Amino acid swaps in a nanobody against a Phyllobacteriaceae transcriptional repressor

The target was a DNA-binding repressor of flagellar, motility and chemotaxis genes from Phyllobacteriaceae, or possibly one domain of it. The site was a largely helical surface with adjoining loops.

Target sequence: MNAPLNHPLPLLDLDVLRTFVAIAETGSFTTAANAVFRTPSAVSMQIKKLEDILGRSVFARDARSVTLTTDGEMLLGYARRLLSINREVVSKFIIPDIVGVVRLGSPDDYGERVLHMS

Starting nanobody: QVQLVESGGGLVQPGGSLRLSCAASGFTISNGRMGWFRQDPGKEREFVAALSGFLGFTAYADSVKGRFTISRDNAKNTLYLQMNNPKPEDTAVYYCARATGGGDIRYPSAYDYWGQGTQVTVSS

Predicted complex (target, then binder):
Amino acid sequence: MNAPLNHPLPLLDLDVLRTFVAIAETGSFTTAANAVFRTPSAVSMQIKKLEDILGRSVFARDARSVTLTTDGEMLLGYARRLLSINREVVSKFIIPDIVGVVRLGSPDDYGERVLHMS
Amino acid sequence: QVQLVESGGGLVQPGGSLRLSCAASGFTISNGRMGWFRQDPGKEREFVAALSGFLGFTAYADSVKGRFTISRDNAKNTLYLQMNNPKPEDTAVYYCARATGGGDIRYPSAYDYWGQGTQVTVSS
């Protein structure tokens, strides 16, 4: 018995996708949680919710380390694209494009910072 | 062919500063999982700092947090470690590393490409 499809497809939360990418890229739920300013349990709940929405596991259940499933590898590619578009949109509104704005110092001394120029 | 070449090591006084560079070739670091490790003679390599790939989040060993800063310059394809207020216990050979697979970026086992290292000596 198939459920009716009268409802639109779910929207993925970009904040959750960012958490997912953080876990994939750091290889640690704890490190990712620190990076996104959440507890490890909150991060685990975010991933569980994401997997429930997708109906697929994105991390391997039995791995001794953080390991992406095949579905997780596919999601990682899309997640990066969506987050990249989000960054582009936000940069058009929040980053100042006022004539005369100058960033001082080397961008290399400020961690992963984007030099804002217009 | 992937290469990582560290430079900028040397002698530094406590409380001074030093910036290490890691010139990367054969890949683009902008989405790379990159790290700095250090090694005392007779010991295993110790985690210092790492950048996550696309997101660019940083992680630091507790012993260096607040004093060292990892960064990258995508235009120069170069990773940096800014070492402020170094202490004698920071004396070590410093290695730049890249991880192309999975694994926790805080551990050497996640990394499959390594530079030859640059010596940092903090006078006591």

Residues were numbered sequentially along each chain, not by an antibody scheme. The binder's CDR2 loop initially lay against target residues including V21, A22, E25 and L83, while CDR1 reached E25 and CDR3 reached T26 and T31. All structures and outcomes here were computed, and none was checked by experiment.

Round 1. The swap I105Q replaced a CDR3 isoleucine that rested against target T26 and shared a backbone hydrogen bond with it. Predicted affinity fell sharply, and the starting design remained the current lead. The variant could not be placed reliably, which suggested that this spot needed a branched, nonpolar side chain.

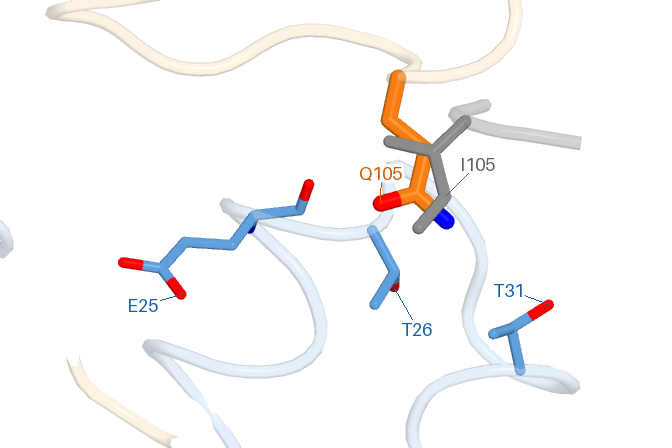
Binder swap I105Q, with the old side chain gray, the new one orange, and target E25, T26 and T31 blue. In every panel, a dashed line is a polar contact in that particular model; only those that persist from model to model count as bonds in the text.

Round 2. S52A/L55F changed CDR2, where S52 touched target E25, and L55 touched R18, V21 and A22 while hydrogen-bonding to E25 through its backbone. Computed binding went up, and both swaps were kept. In a shifted pose, A52 still met E25, and F55 lay against V21, R80 and L83. Binder F57 gained target V21 and E25, although binder R33 and F54 lost some contacts. The new ring may have bridged the helices better, but neither swap was tested alone.

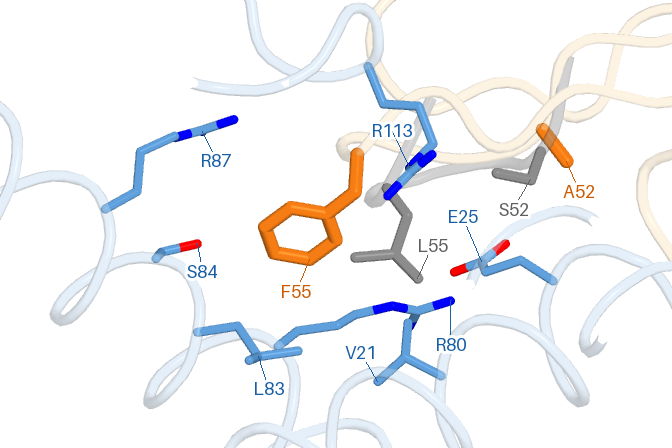
S52A/L55F with target V21, E25, R80 and L83.

Round 3. A52P put proline in place of the alanine beside target E25. It was predicted to impair binding severely, so alanine stayed. No dependable pose emerged, perhaps because proline's rigid ring distorted CDR2.

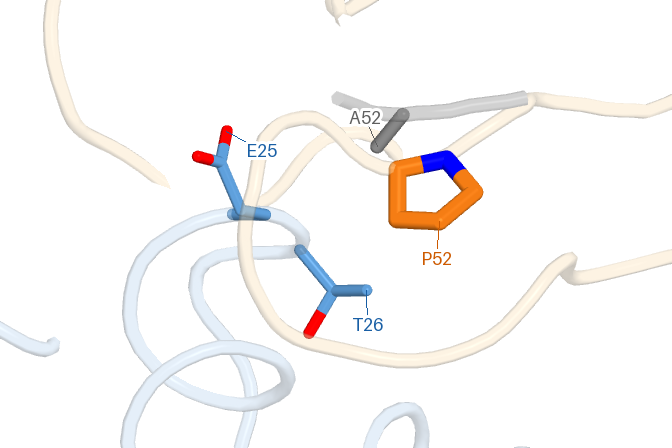
A52P laid onto the earlier pose, with target E25 and T26.

Round 4. G56I added a side chain at a CDR2 glycine that had no lasting target contact. Computed binding went down, and glycine was retained. Isoleucine found no steady partner either, and binder F55 lost target V21 as the pose moved. The loop may have depended on glycine's backbone freedom.

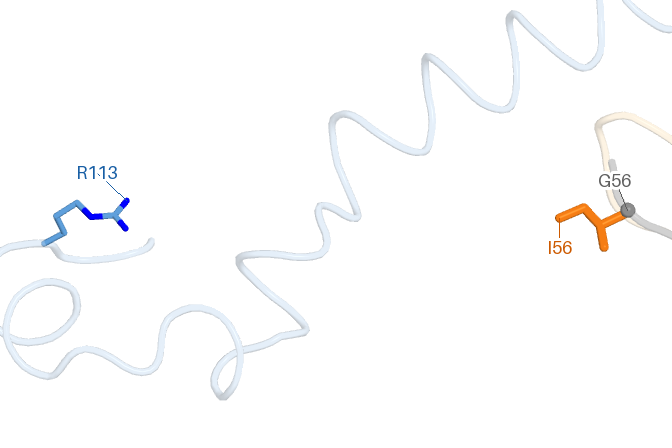
G56I with target R113.

Round 5. F57R replaced the CDR2 ring that covered target R18, V21, A22, E25 and A35. Predicted affinity fell steeply, leaving the current lead unchanged. The binder had no reliable placement, and a positive charge probably suited this largely nonpolar patch beside R18 poorly.

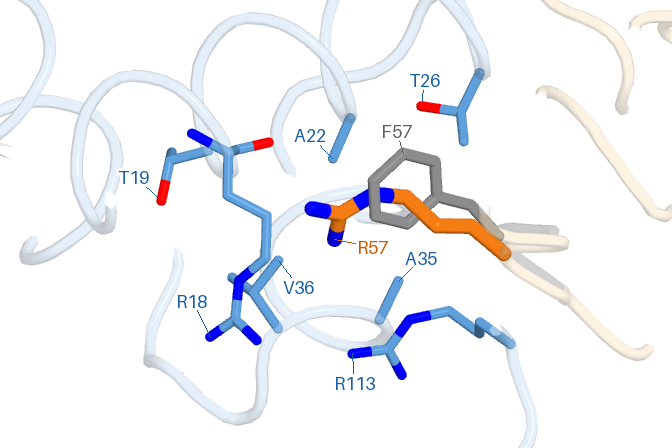
F57R laid onto the earlier pose, with target R18, A22, A35 and V36.

Round 6. F57M exchanged the same ring for a flexible, nonpolar chain. The swap was expected to hurt greatly and was dropped. Methionine reached only target A22, while binder F55 lost R80 and binder F54 gained S84. Hydrophobicity without the ring's broad face appeared insufficient.

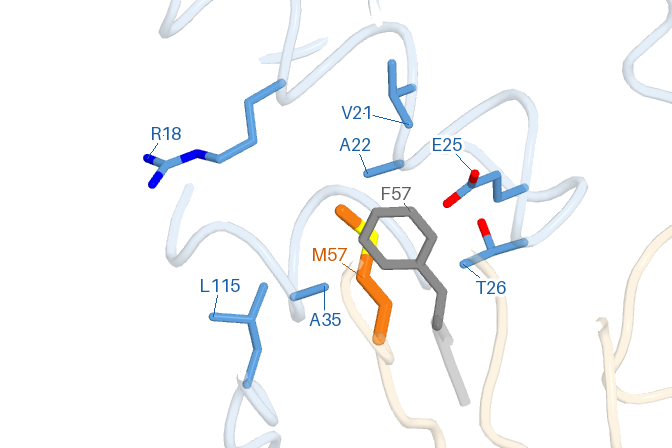
F57M with target R18, V21, A22, E25 and A35.

Round 7. T58L altered a CDR2 threonine that only grazed target A35. Predicted affinity rose, and leucine joined the current lead. The pose shifted, but leucine likewise only brushed A35, so the contacts did not explain the gain.

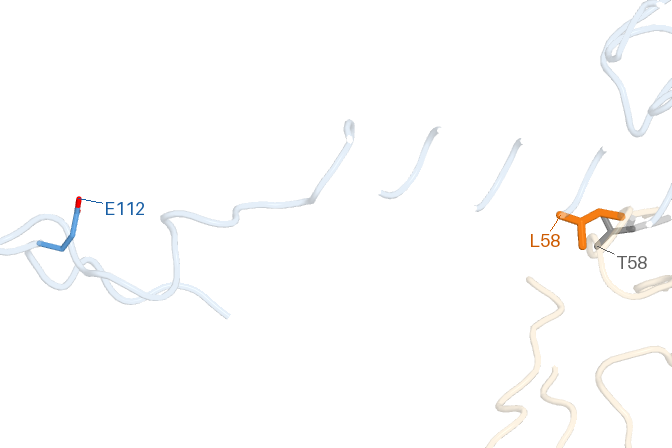
T58L with target E112.

Round 8. F54S removed a CDR2 ring that leaned on target R87. It was predicted to improve binding and was carried forward. The backbone of S54 hydrogen-bonded to R87, while binder R106 lost a hydrogen bond to target S28. The smaller residue may have let R87 approach the loop backbone.

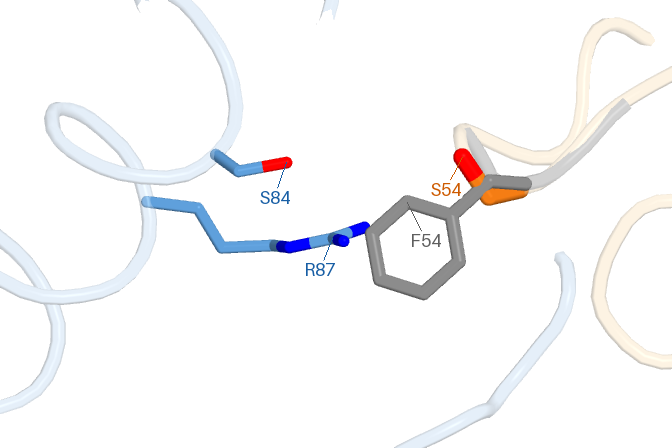
F54S with target S84 and R87.

Round 9. N31D placed a negative charge at a CDR1 position with no persistent target contact. Computed binding was essentially unchanged, and asparagine stayed. Aspartate also lacked a steady partner, consistent with a peripheral position, although binder R106 regained its bond to target S28.

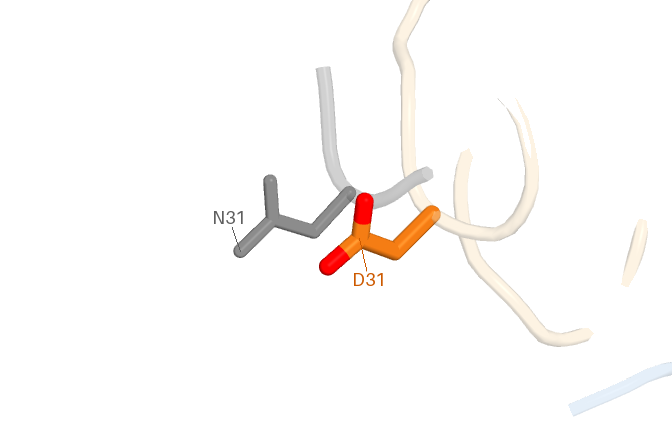
N31D, with no target residue near enough to draw.

Round 10. F57Y added a hydroxyl to the binder ring, which by then touched target R18, V21, A22, E25, A35 and V36. Computed binding went down sharply, and phenylalanine was retained. Tyrosine kept most contacts and hydrogen-bonded to the R18 backbone, but lost V36, while binder I105 lost target T31. Accommodating the hydroxyl may have displaced the binder at a cost the new bond could not repay.

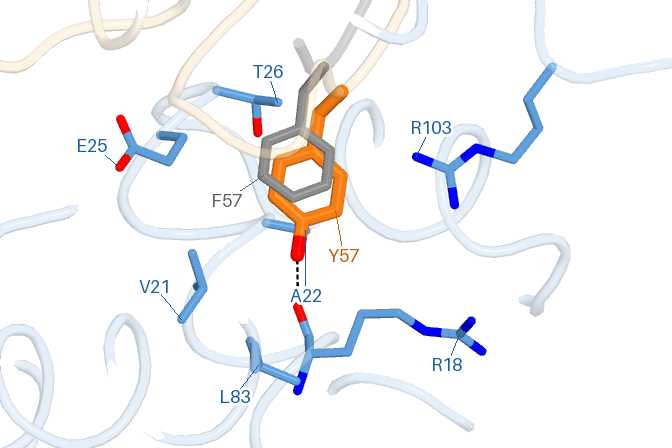
F57Y with target R18, V21, A22 and E25.

Round 11. F57D substituted a short, acidic side chain for the ring on that same patch. Predicted affinity fell far below that of the current lead, and the swap was discarded. No trustworthy pose was found. Aspartate probably gave up the nonpolar contact while bringing a charge that was costly to bury.

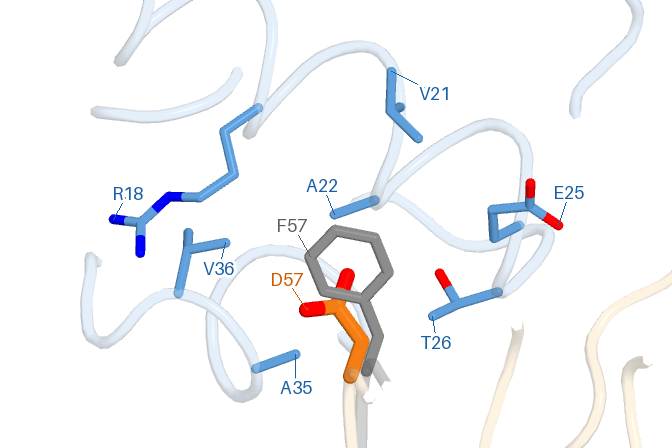
F57D laid onto the earlier pose, with target V21, A22, E25, A35 and V36.

Round 12. L58H changed the binder leucine that skimmed target A35. This was expected to hurt, so leucine remained. Histidine made only glancing contact with target A35 and E112. The position may have preferred a nonpolar residue, though the contacts gave little explanation.

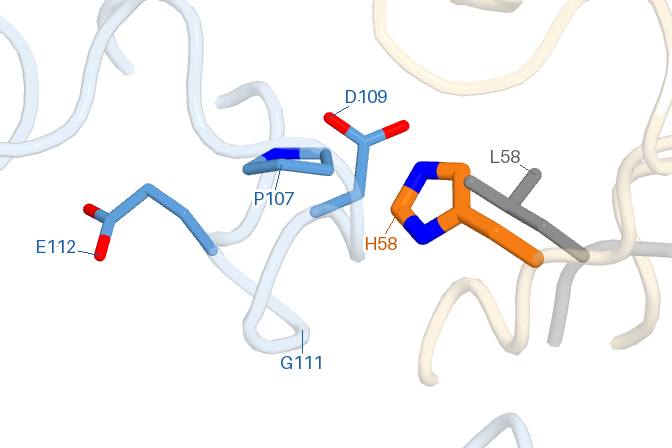
L58H with target P107, D109 and E112.

Round 13. F55H put a smaller, polar ring where the binder's phenylalanine spanned target V21, R80, L83, S84 and R87. Computed binding went down, and the current lead stood. Histidine kept L83 and S84 and hydrogen-bonded to R87, but lost V21 and R80, and binder S54 lost its own bond to R87. Broad nonpolar coverage seemed more valuable than the exchanged bond.

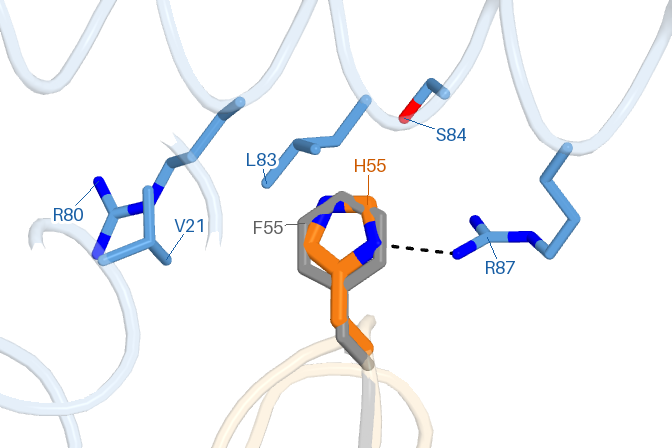
F55H with target V21, R80, L83, S84 and R87.

Round 14. R106I replaced a CDR3 arginine that hydrogen-bonded to target T31. Predicted affinity rose, and the swap was kept. Isoleucine scarcely reached T31, but in the shifted pose binder R33 gained a hydrogen bond to the target T26 backbone, and binder framework residue N74 gained one to target D108. The benefit may therefore have been indirect.

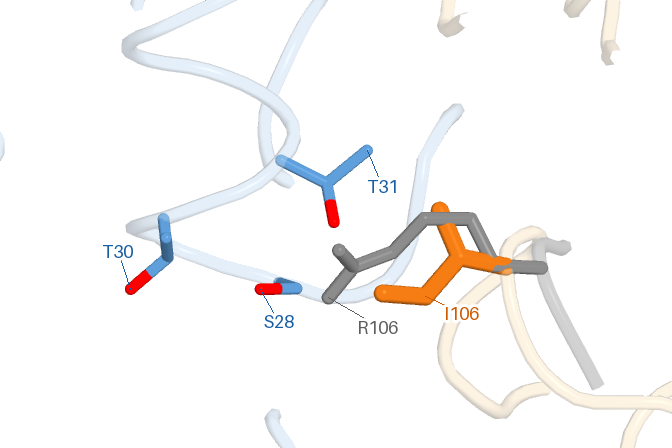
R106I with target S28, T30 and T31.

Round 15. R33I/G56N changed the CDR1 arginine that touched target E25 and hydrogen-bonded to the E25 and T26 backbone, along with the CDR2 glycine that lacked steady contacts. The pair was predicted to impair binding and was not adopted. I33 only grazed E25, N56 found no steady partner, and binder N74 lost target D108. Losing arginine's bonds was a plausible cause, but its effect could not be separated from that of replacing glycine.

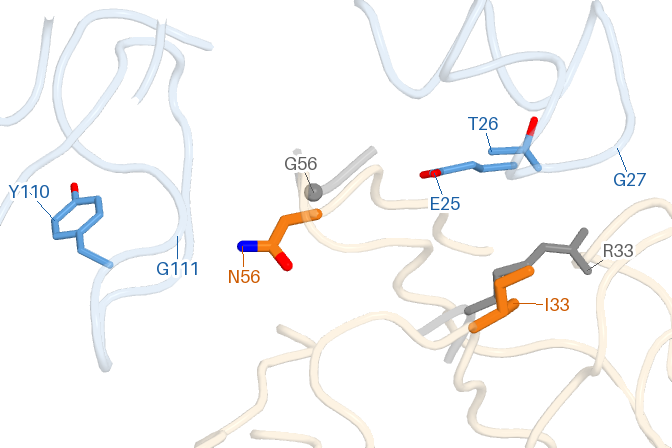
R33I/G56N with target E25, T26, G27 and Y110.

The best design came from round 14 and carried S52A/F54S/L55F/T58L/R106I. Its predicted binding was far better than that of the starting nanobody, and its interface was modelled with confidence.

Final sequence: QVQLVESGGGLVQPGGSLRLSCAASGFTISNGRMGWFRQDPGKEREFVAALAGSFGFLAYADSVKGRFTISRDNAKNTLYLQMNNPKPEDTAVYYCARATGGGDIIYPSAYDYWGQGTQVTVSS

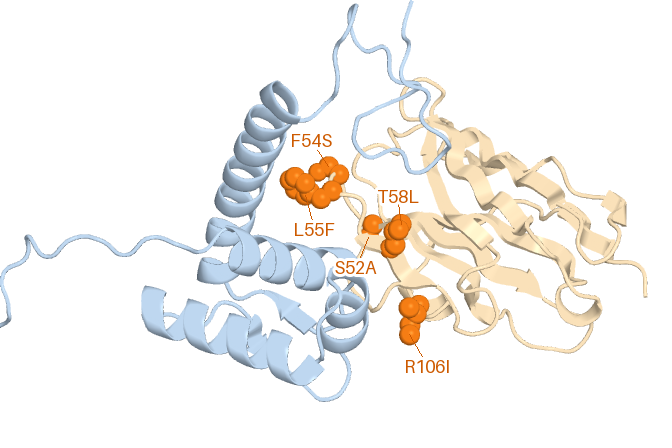
The final complex, with the target pale blue, the binder pale orange, and side chains that differ from the start as orange spheres.

Overall, the predictions favored phenylalanines at binder positions 55 and 57, the first spanning target V21 and the helix from R80 to R87, and the second covering the patch around A22 and A35. Around them, they favored small residues at binder positions 52 and 54, glycine at 56, leucine at 58, and isoleucines at 105, against target T26 and T31, and at 106.

Polar contacts completed the modelled interface. Binder R33 held the backbone of target E25 and T26, binder D104 hydrogen-bonded to target S28 and T31, and binder R72 and N74 met target D108 through a salt bridge and a hydrogen bond, respectively. Of these, only R33 was varied, and never alone. Binder D73, also untested, sat near the like-charged target D109.

The predictions argued most strongly against charge, a hydroxyl or a flexible chain at binder position 57, proline at 52 and glutamine at 105, and less strongly against histidine at 55 or 58 and bulk at 56. At the two phenylalanines, they favored preserving nonpolar fit over adding a hydrogen bond.